# A minibinder for a Burkholderiales helix-turn-helix protein

The target was a helix-turn-helix protein from Burkholderiales, possibly one domain of a larger chain. The site ran along its C-terminal helix and into the following loop, with a nonpolar middle and polar ends.

Target sequence: MDNKNTATQQASARQLIADIKAATGLSEAQIAKRLGISQPTVNRIVNGQGDCKTSTWMAITVLHQQVCLRPAPGNH

Starting binder, 89 residues: MSEEERNRYFEEMKRIAEELLRELEREGASEEMIETARKLIEAAEKKDQESFYQNLMKFVDLTRKSSSERIDDIFLRLVMVFGELADNQ

All structures and outcomes here were predicted by a model, and real binding may differ.

Initially, binder helix 4 laid Phe75, Leu76, Val79 and Phe82 across the target's Met58, Ala59 and Val62. At one end, binder Asp87 hydrogen-bonded to target Thr54 and Ser55. At the other, binder Asp72 bonded to target Gln66 and formed a salt bridge with target Arg70. Each design changed the current lead, the best binder up to that point.

## Helix 3, the connecting loop and helix 4

The first design combined Arg64→Asn in the loop with Gly83→Val in helix 4. Arg64 had grazed target Gln65, Arg70 and Pro71, while Gly83 had sat at the edge of target Ser55 and Met58. The pair ranked far worse, and the model could not place the binder reliably. A branched valine may have crowded the target helix, but the shorter loop residue could also have been responsible.

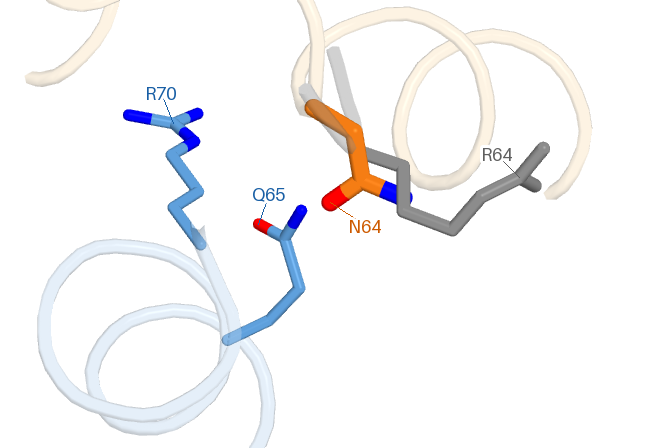
Arg64→Asn laid onto the earlier pose near target Gln65 and Arg70, with the old side chain gray, the new one orange and target residues blue. Only one of the repeated predictions is pictured each time, with dashes for its possible hydrogen bonds; the description keeps to bonds found in a majority of the models.

Tyr53→Glu in helix 3 came with Ser66→Thr in the loop, replacing residues that only brushed target Met58 and Arg70, respectively. This design was inferior by the score. Neither new residue kept a steady contact, binder Thr63 lost a hydrogen bond to target Arg70, and Asp87 stopped packing on target Ser55. Charge may suit the neighborhood of a methionine less well than a ring, though the changes were not separated.

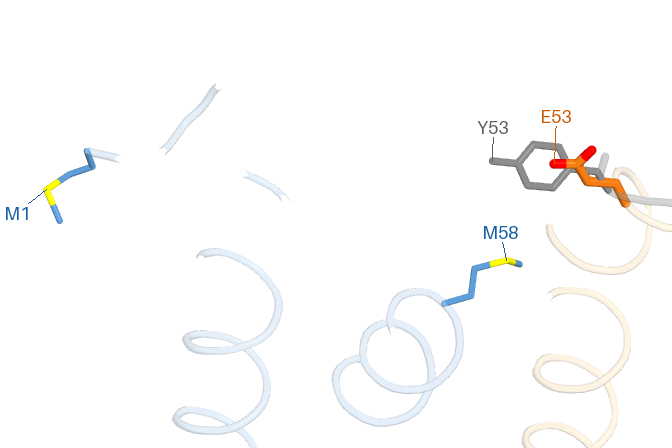
Tyr53→Glu, with target Met1 and Met58.

Next came Val60→Phe in helix 3 and Glu84→Lys in helix 4. The valine had packed on target Gln65, and the glutamate had scarcely reached target Ser55. Together they were predicted to boost binding, and the design became the current lead. Phe60 spread across target Thr61, Val62 and Gln65, with a backbone hydrogen bond to Gln65. Thr63 traded a hydrogen bond to target Arg70 for one to Gln65, and Asp87 ceased packing on target Thr54. The ring's wider coverage was the likelier benefit, although the still peripheral Lys84 may have contributed through its charge.

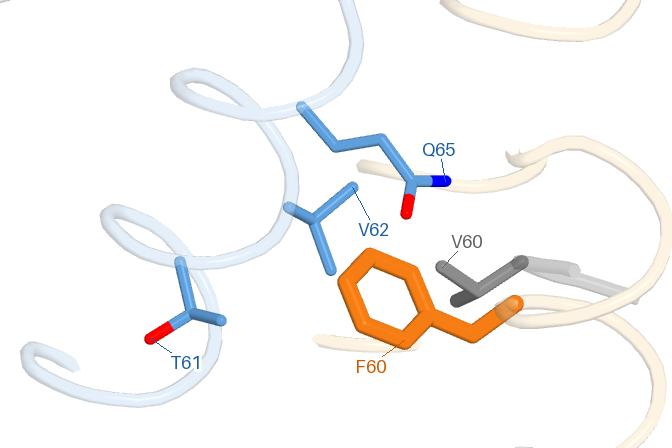
Val60→Phe beside target Thr61, Val62 and Gln65.

Lys65→Met replaced a binder loop residue lying just within reach of target Arg70 and Pro71. The ranking hardly moved, and the lysine stayed. Methionine packed on target Pro71 and binder Leu76 met target Arg34, but Thr63 lost its bond to target Gln65, so gains and losses perhaps cancelled.

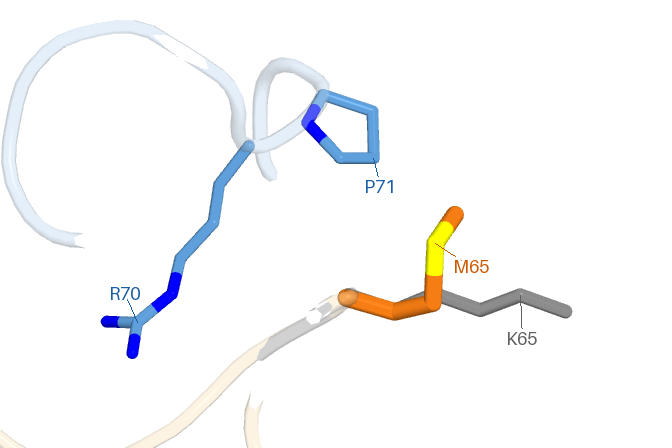
Lys65→Met near target Arg70 and Pro71.

## Around the target's Gln65, Gln66 and Arg70

One design carried Leu56→Ile, Phe60→Arg and Asp72→Glu. Leu56 had skimmed target Met58, Phe60 had covered target Thr61, Val62 and Gln65, and Asp72 had held target Gln66 and Arg70. The combination was expected to reduce affinity sharply, and no dependable binding mode emerged. Arginine brought charge to a partly nonpolar patch, while glutamate's extra carbon may have misplaced the carboxylate.

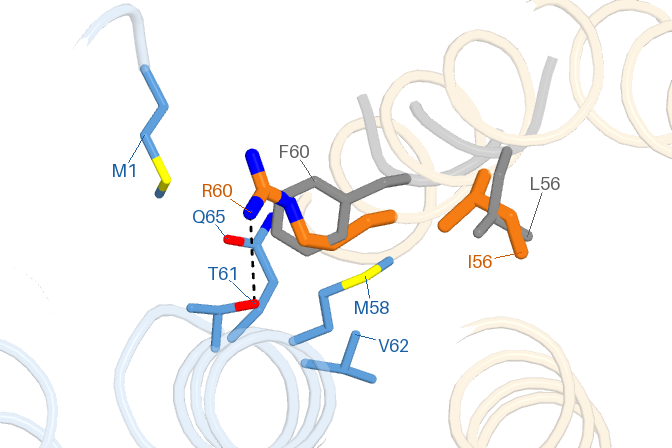
Phe60→Arg and Leu56→Ile, with target Met58, Thr61, Val62 and Gln65.

Phe60→Met was then paired with Asp72→Glu, altering the same ring over target Val62 and the same salt bridge to target Arg70. It ranked far worse, again without a trustworthy pose. Retaining a greasy side chain at 60 and an acid at 72 was insufficient, which suggested that shape or reach mattered at one or both.

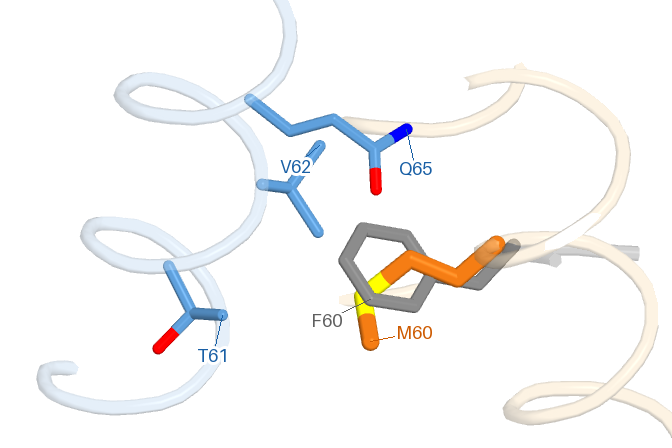
Phe60→Met beside target Thr61, Val62 and Gln65.

Phe60→Asn, Arg64→Leu and Asp72→His followed. Phe60 and Arg64 had both rested on target Gln65, and Asp72 had paired with target Arg70. These changes were predicted to destabilize the complex severely, leaving its arrangement uncertain. Losing both the aromatic surface and the negative charge was a plausible cause, but no single change could be blamed.

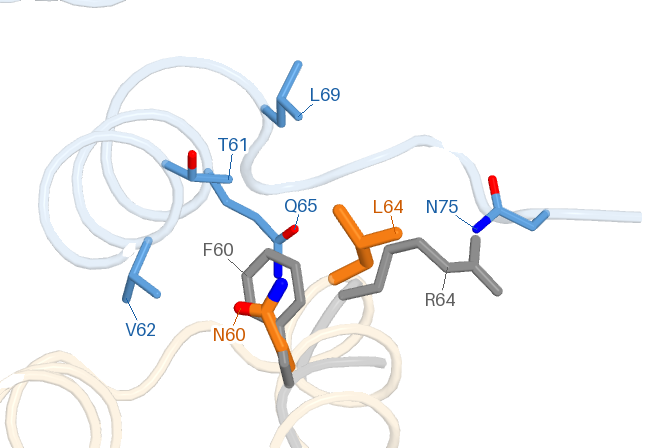
Phe60→Asn and Arg64→Leu, with target Thr61, Val62, Gln65 and Leu69.

## Helix 4 and its surroundings

Ser67→Val and Gly83→Glu replaced small residues that lightly touched the target, the serine at Arg70 and the glycine at Ser55 and Met58. The result was greatly inferior by the score and could not be positioned with confidence. As with valine earlier, there may have been little room for a side chain at 83, although both substitutions came with a loop change.

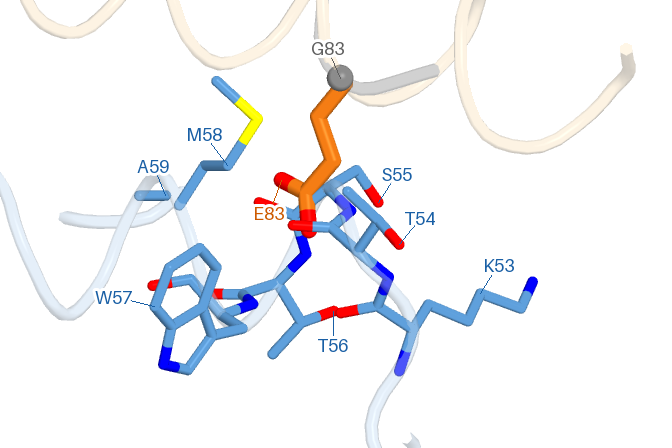
Gly83→Glu laid onto the earlier pose, with target residues Lys53 through Ala59.

Another design combined Tyr9→Phe, Ile34→Lys and Leu76→Ile. The first two, in binder helices 1 and 2, had no lasting target contact, while Leu76 had packed on target Ala59 and Val62. It ranked better, and all three changes passed into the current lead. Ile76 lay against target Val62, Leu63 and Gln66, while Thr63 lost its bond to target Gln65. Isoleucine's branching may have fitted this groove more closely, but Phe9 and Lys34, still out of contact, could have acted through the binder's fold.

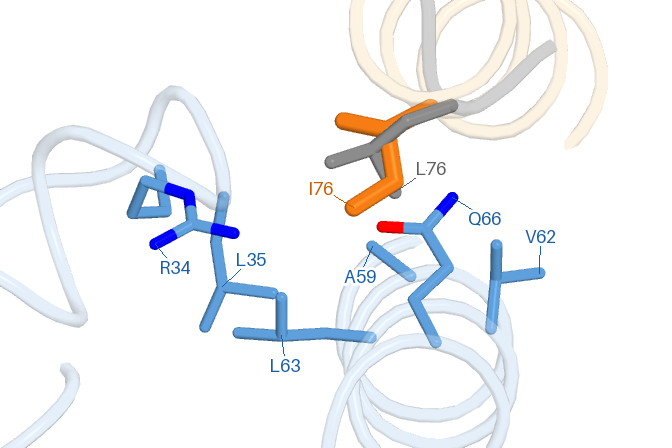
Leu76→Ile among target Leu35, Ala59, Val62, Leu63 and Gln66.

Arg64→Ile and Asp72→Ala changed the loop residue on target Gln65 and the acid engaging target Gln66 and Arg70. A large drop in affinity was expected. Ile64 still packed on Gln65, but Ala72 only grazed target Val62 and Gln66. Backbone hydrogen bonds from binder Phe60 and Thr63 also disappeared, and a new salt bridge from binder Glu69 to target Arg34 did not compensate. Asp72 probably helped secure this end of the interface, though it was never changed alone.

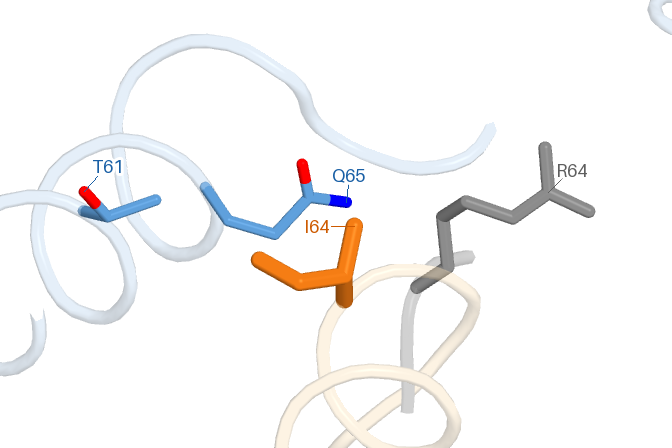
Arg64→Ile near target Thr61 and Gln65.

Leu56→His, Arg64→Lys and Met80→Arg came together. Leu56 had been marginal at target Met58, Arg64 had leaned on target Gln65, and Met80 had packed on target Ile37 and Ser55. The design ranked far worse. His56 packed on Met58, Lys64 stayed on Gln65, and Arg80 reached target Ile37, Ala59 and the backbone of Gly36. Binder Asp73 gained a salt bridge to target Arg34, but Ile76 left target Gln66 and Asp87 no longer packed on Ser55. Burying charge at 80 may have cost more than the new contacts returned.

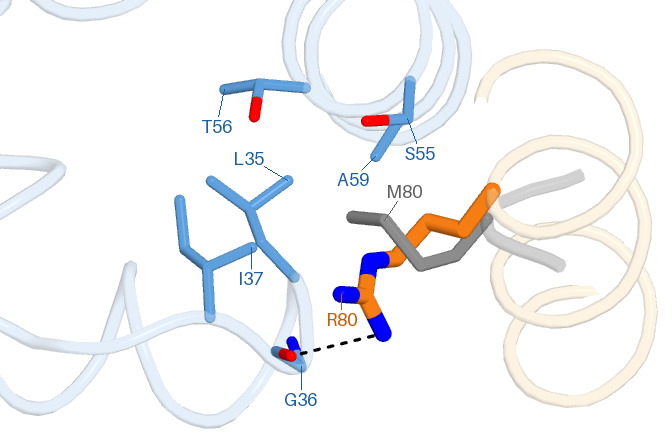
Met80→Arg beside target Gly36, Ile37, Ser55 and Ala59.

## The flanks of the interface

Ser51→Ala changed a helix 3 residue with no persistent target contact. Predicted binding was essentially unchanged, and the serine was kept. Alanine also stayed clear of the target, which probably explained the indifference, although Asp87 stopped packing on target Lys53.

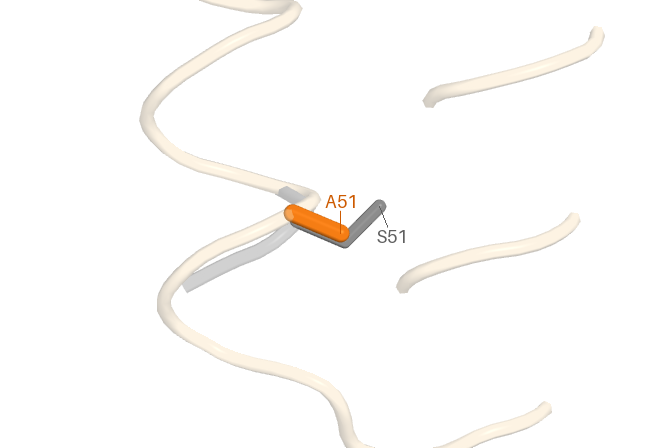
Ser51→Ala, with no target residue near enough to draw.

Leu56→Phe, Phe60→Tyr and Ser67→Pro altered the light touch on target Met58, the ring over target Thr61, Val62 and Gln65, and the loop beside target Arg70. They were predicted to diminish binding greatly. Yet Phe56 packed on Met58, Tyr60 preserved the ring's contacts, and Pro67 packed on Arg70. The contacts did not explain the loss, though proline could have strained the loop.

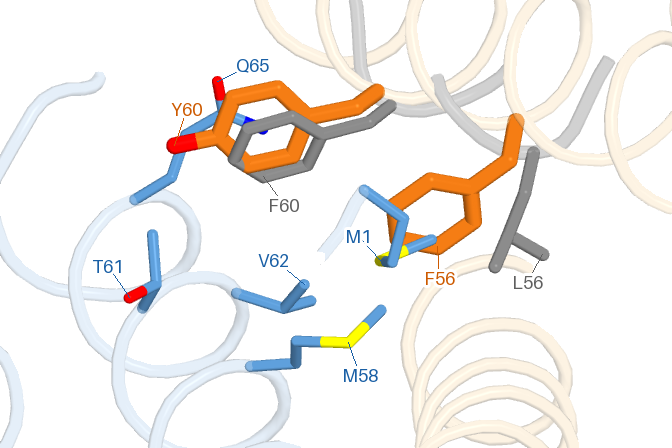
Phe60→Tyr and Leu56→Phe, with target Met58, Thr61, Val62 and Gln65.

Arg64→Lys was also tried with Met80→Ala, changing the residues that packed on target Gln65 and on target Ile37 and Ser55. This design was far inferior by the score. Lys64 retained its contact, Ala80 barely reached target Leu35, and Ile76 exchanged target Gln66 for Ala59. With the arginine result, this suggested that position 80 preferred a long, uncharged side chain. However, both designs contained Lys64, which could equally have caused the losses.

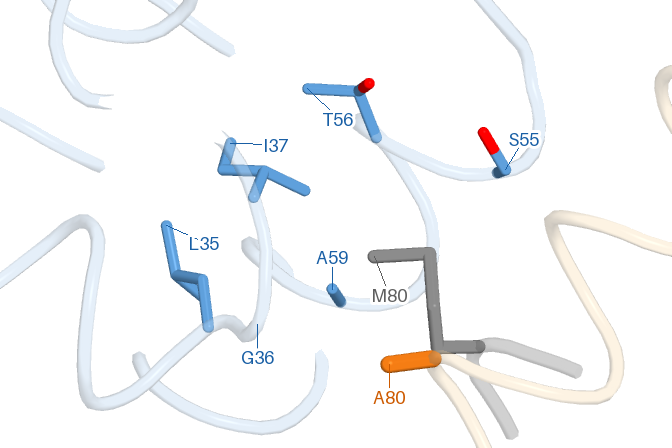
Met80→Ala near target Leu35, Ile37 and Ser55.

Ala86→Leu enlarged a helix 4 residue that had made no regular target contact. It was expected to enhance affinity and gave a new current lead. Leucine packed on target Thr54, probably extending the buried surface beside Asp87's hydrogen bonds. Because it came alone, the gain could be assigned to this change.

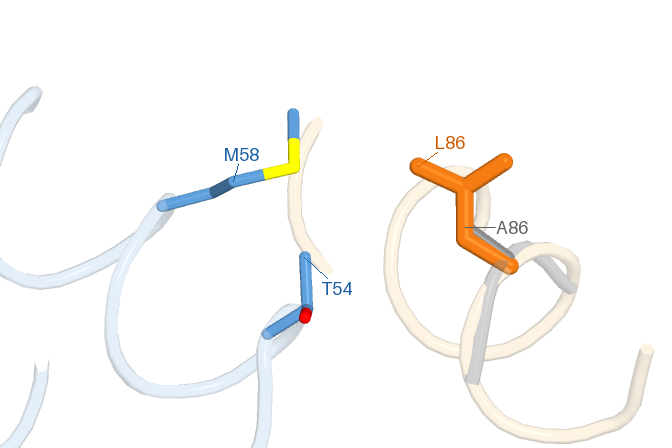
Ala86→Leu beside target Thr54 and Met58.

Phe9→Tyr restored the original helix 1 residue, away from the target, while Lys84→Arg replaced a side chain at the fringe of target Ser55. The design ranked about level with the current lead and was not adopted. Tyr9 remained out of contact and Arg84 remained marginal, hinting that Phe9 had contributed little earlier.

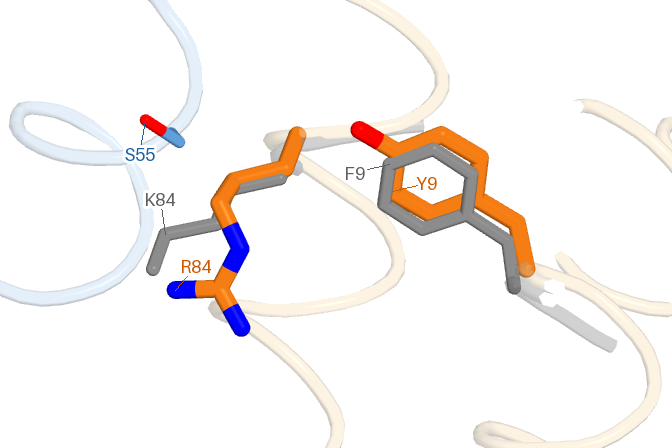
Lys84→Arg and Phe9→Tyr, with target Ser55.

## The interface as a whole

The best design carried Tyr9→Phe, Ile34→Lys, Val60→Phe, Leu76→Ile, Glu84→Lys and Ala86→Leu. It ranked far better than the start, with a confidently predicted interface.

Its sequence: MSEEERNRFFEEMKRIAEELLRELEREGASEEMKETARKLIEAAEKKDQESFYQNLMKFFDLTRKSSSERIDDIFIRLVMVFGKLLDNQ

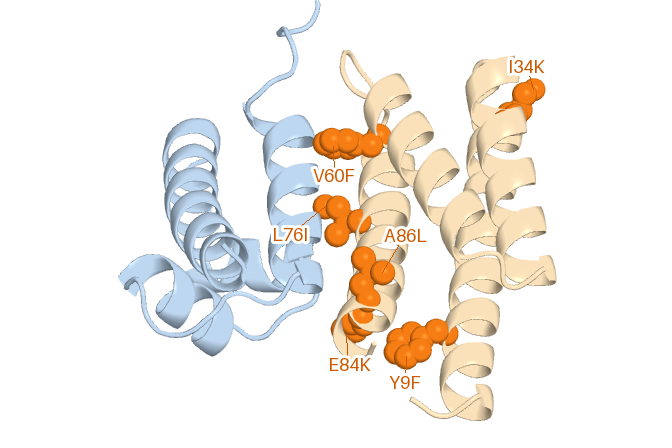
The whole complex, with the target pale blue, the binder pale orange and side chains that differ from the start as orange spheres.

The predictions favored a continuous nonpolar face along the target helix: Phe60 over target Thr61, Val62 and Gln65, Ile76 against target Leu35, Val62 and Leu63, and Leu86 on target Thr54. Phe75, Val79 and Phe82 covered target Met58 and Val62 but were never varied. Polar contacts closed both ends, with the short acid Asp72 at target Gln66 and Arg70, Thr63's backbone bond to Arg70, and Asp87 at target Thr54 and Ser55.

The models also favored keeping Arg64 on target Gln65, Met80 on target Ser55, and glycine at 83. They argued against replacing Phe60 or Asp72, even with close relatives, and against changing Leu56 or putting valine or proline at 67. Those cautions all came from combined changes, so they were weaker evidence than the isolated gain from leucine at 86.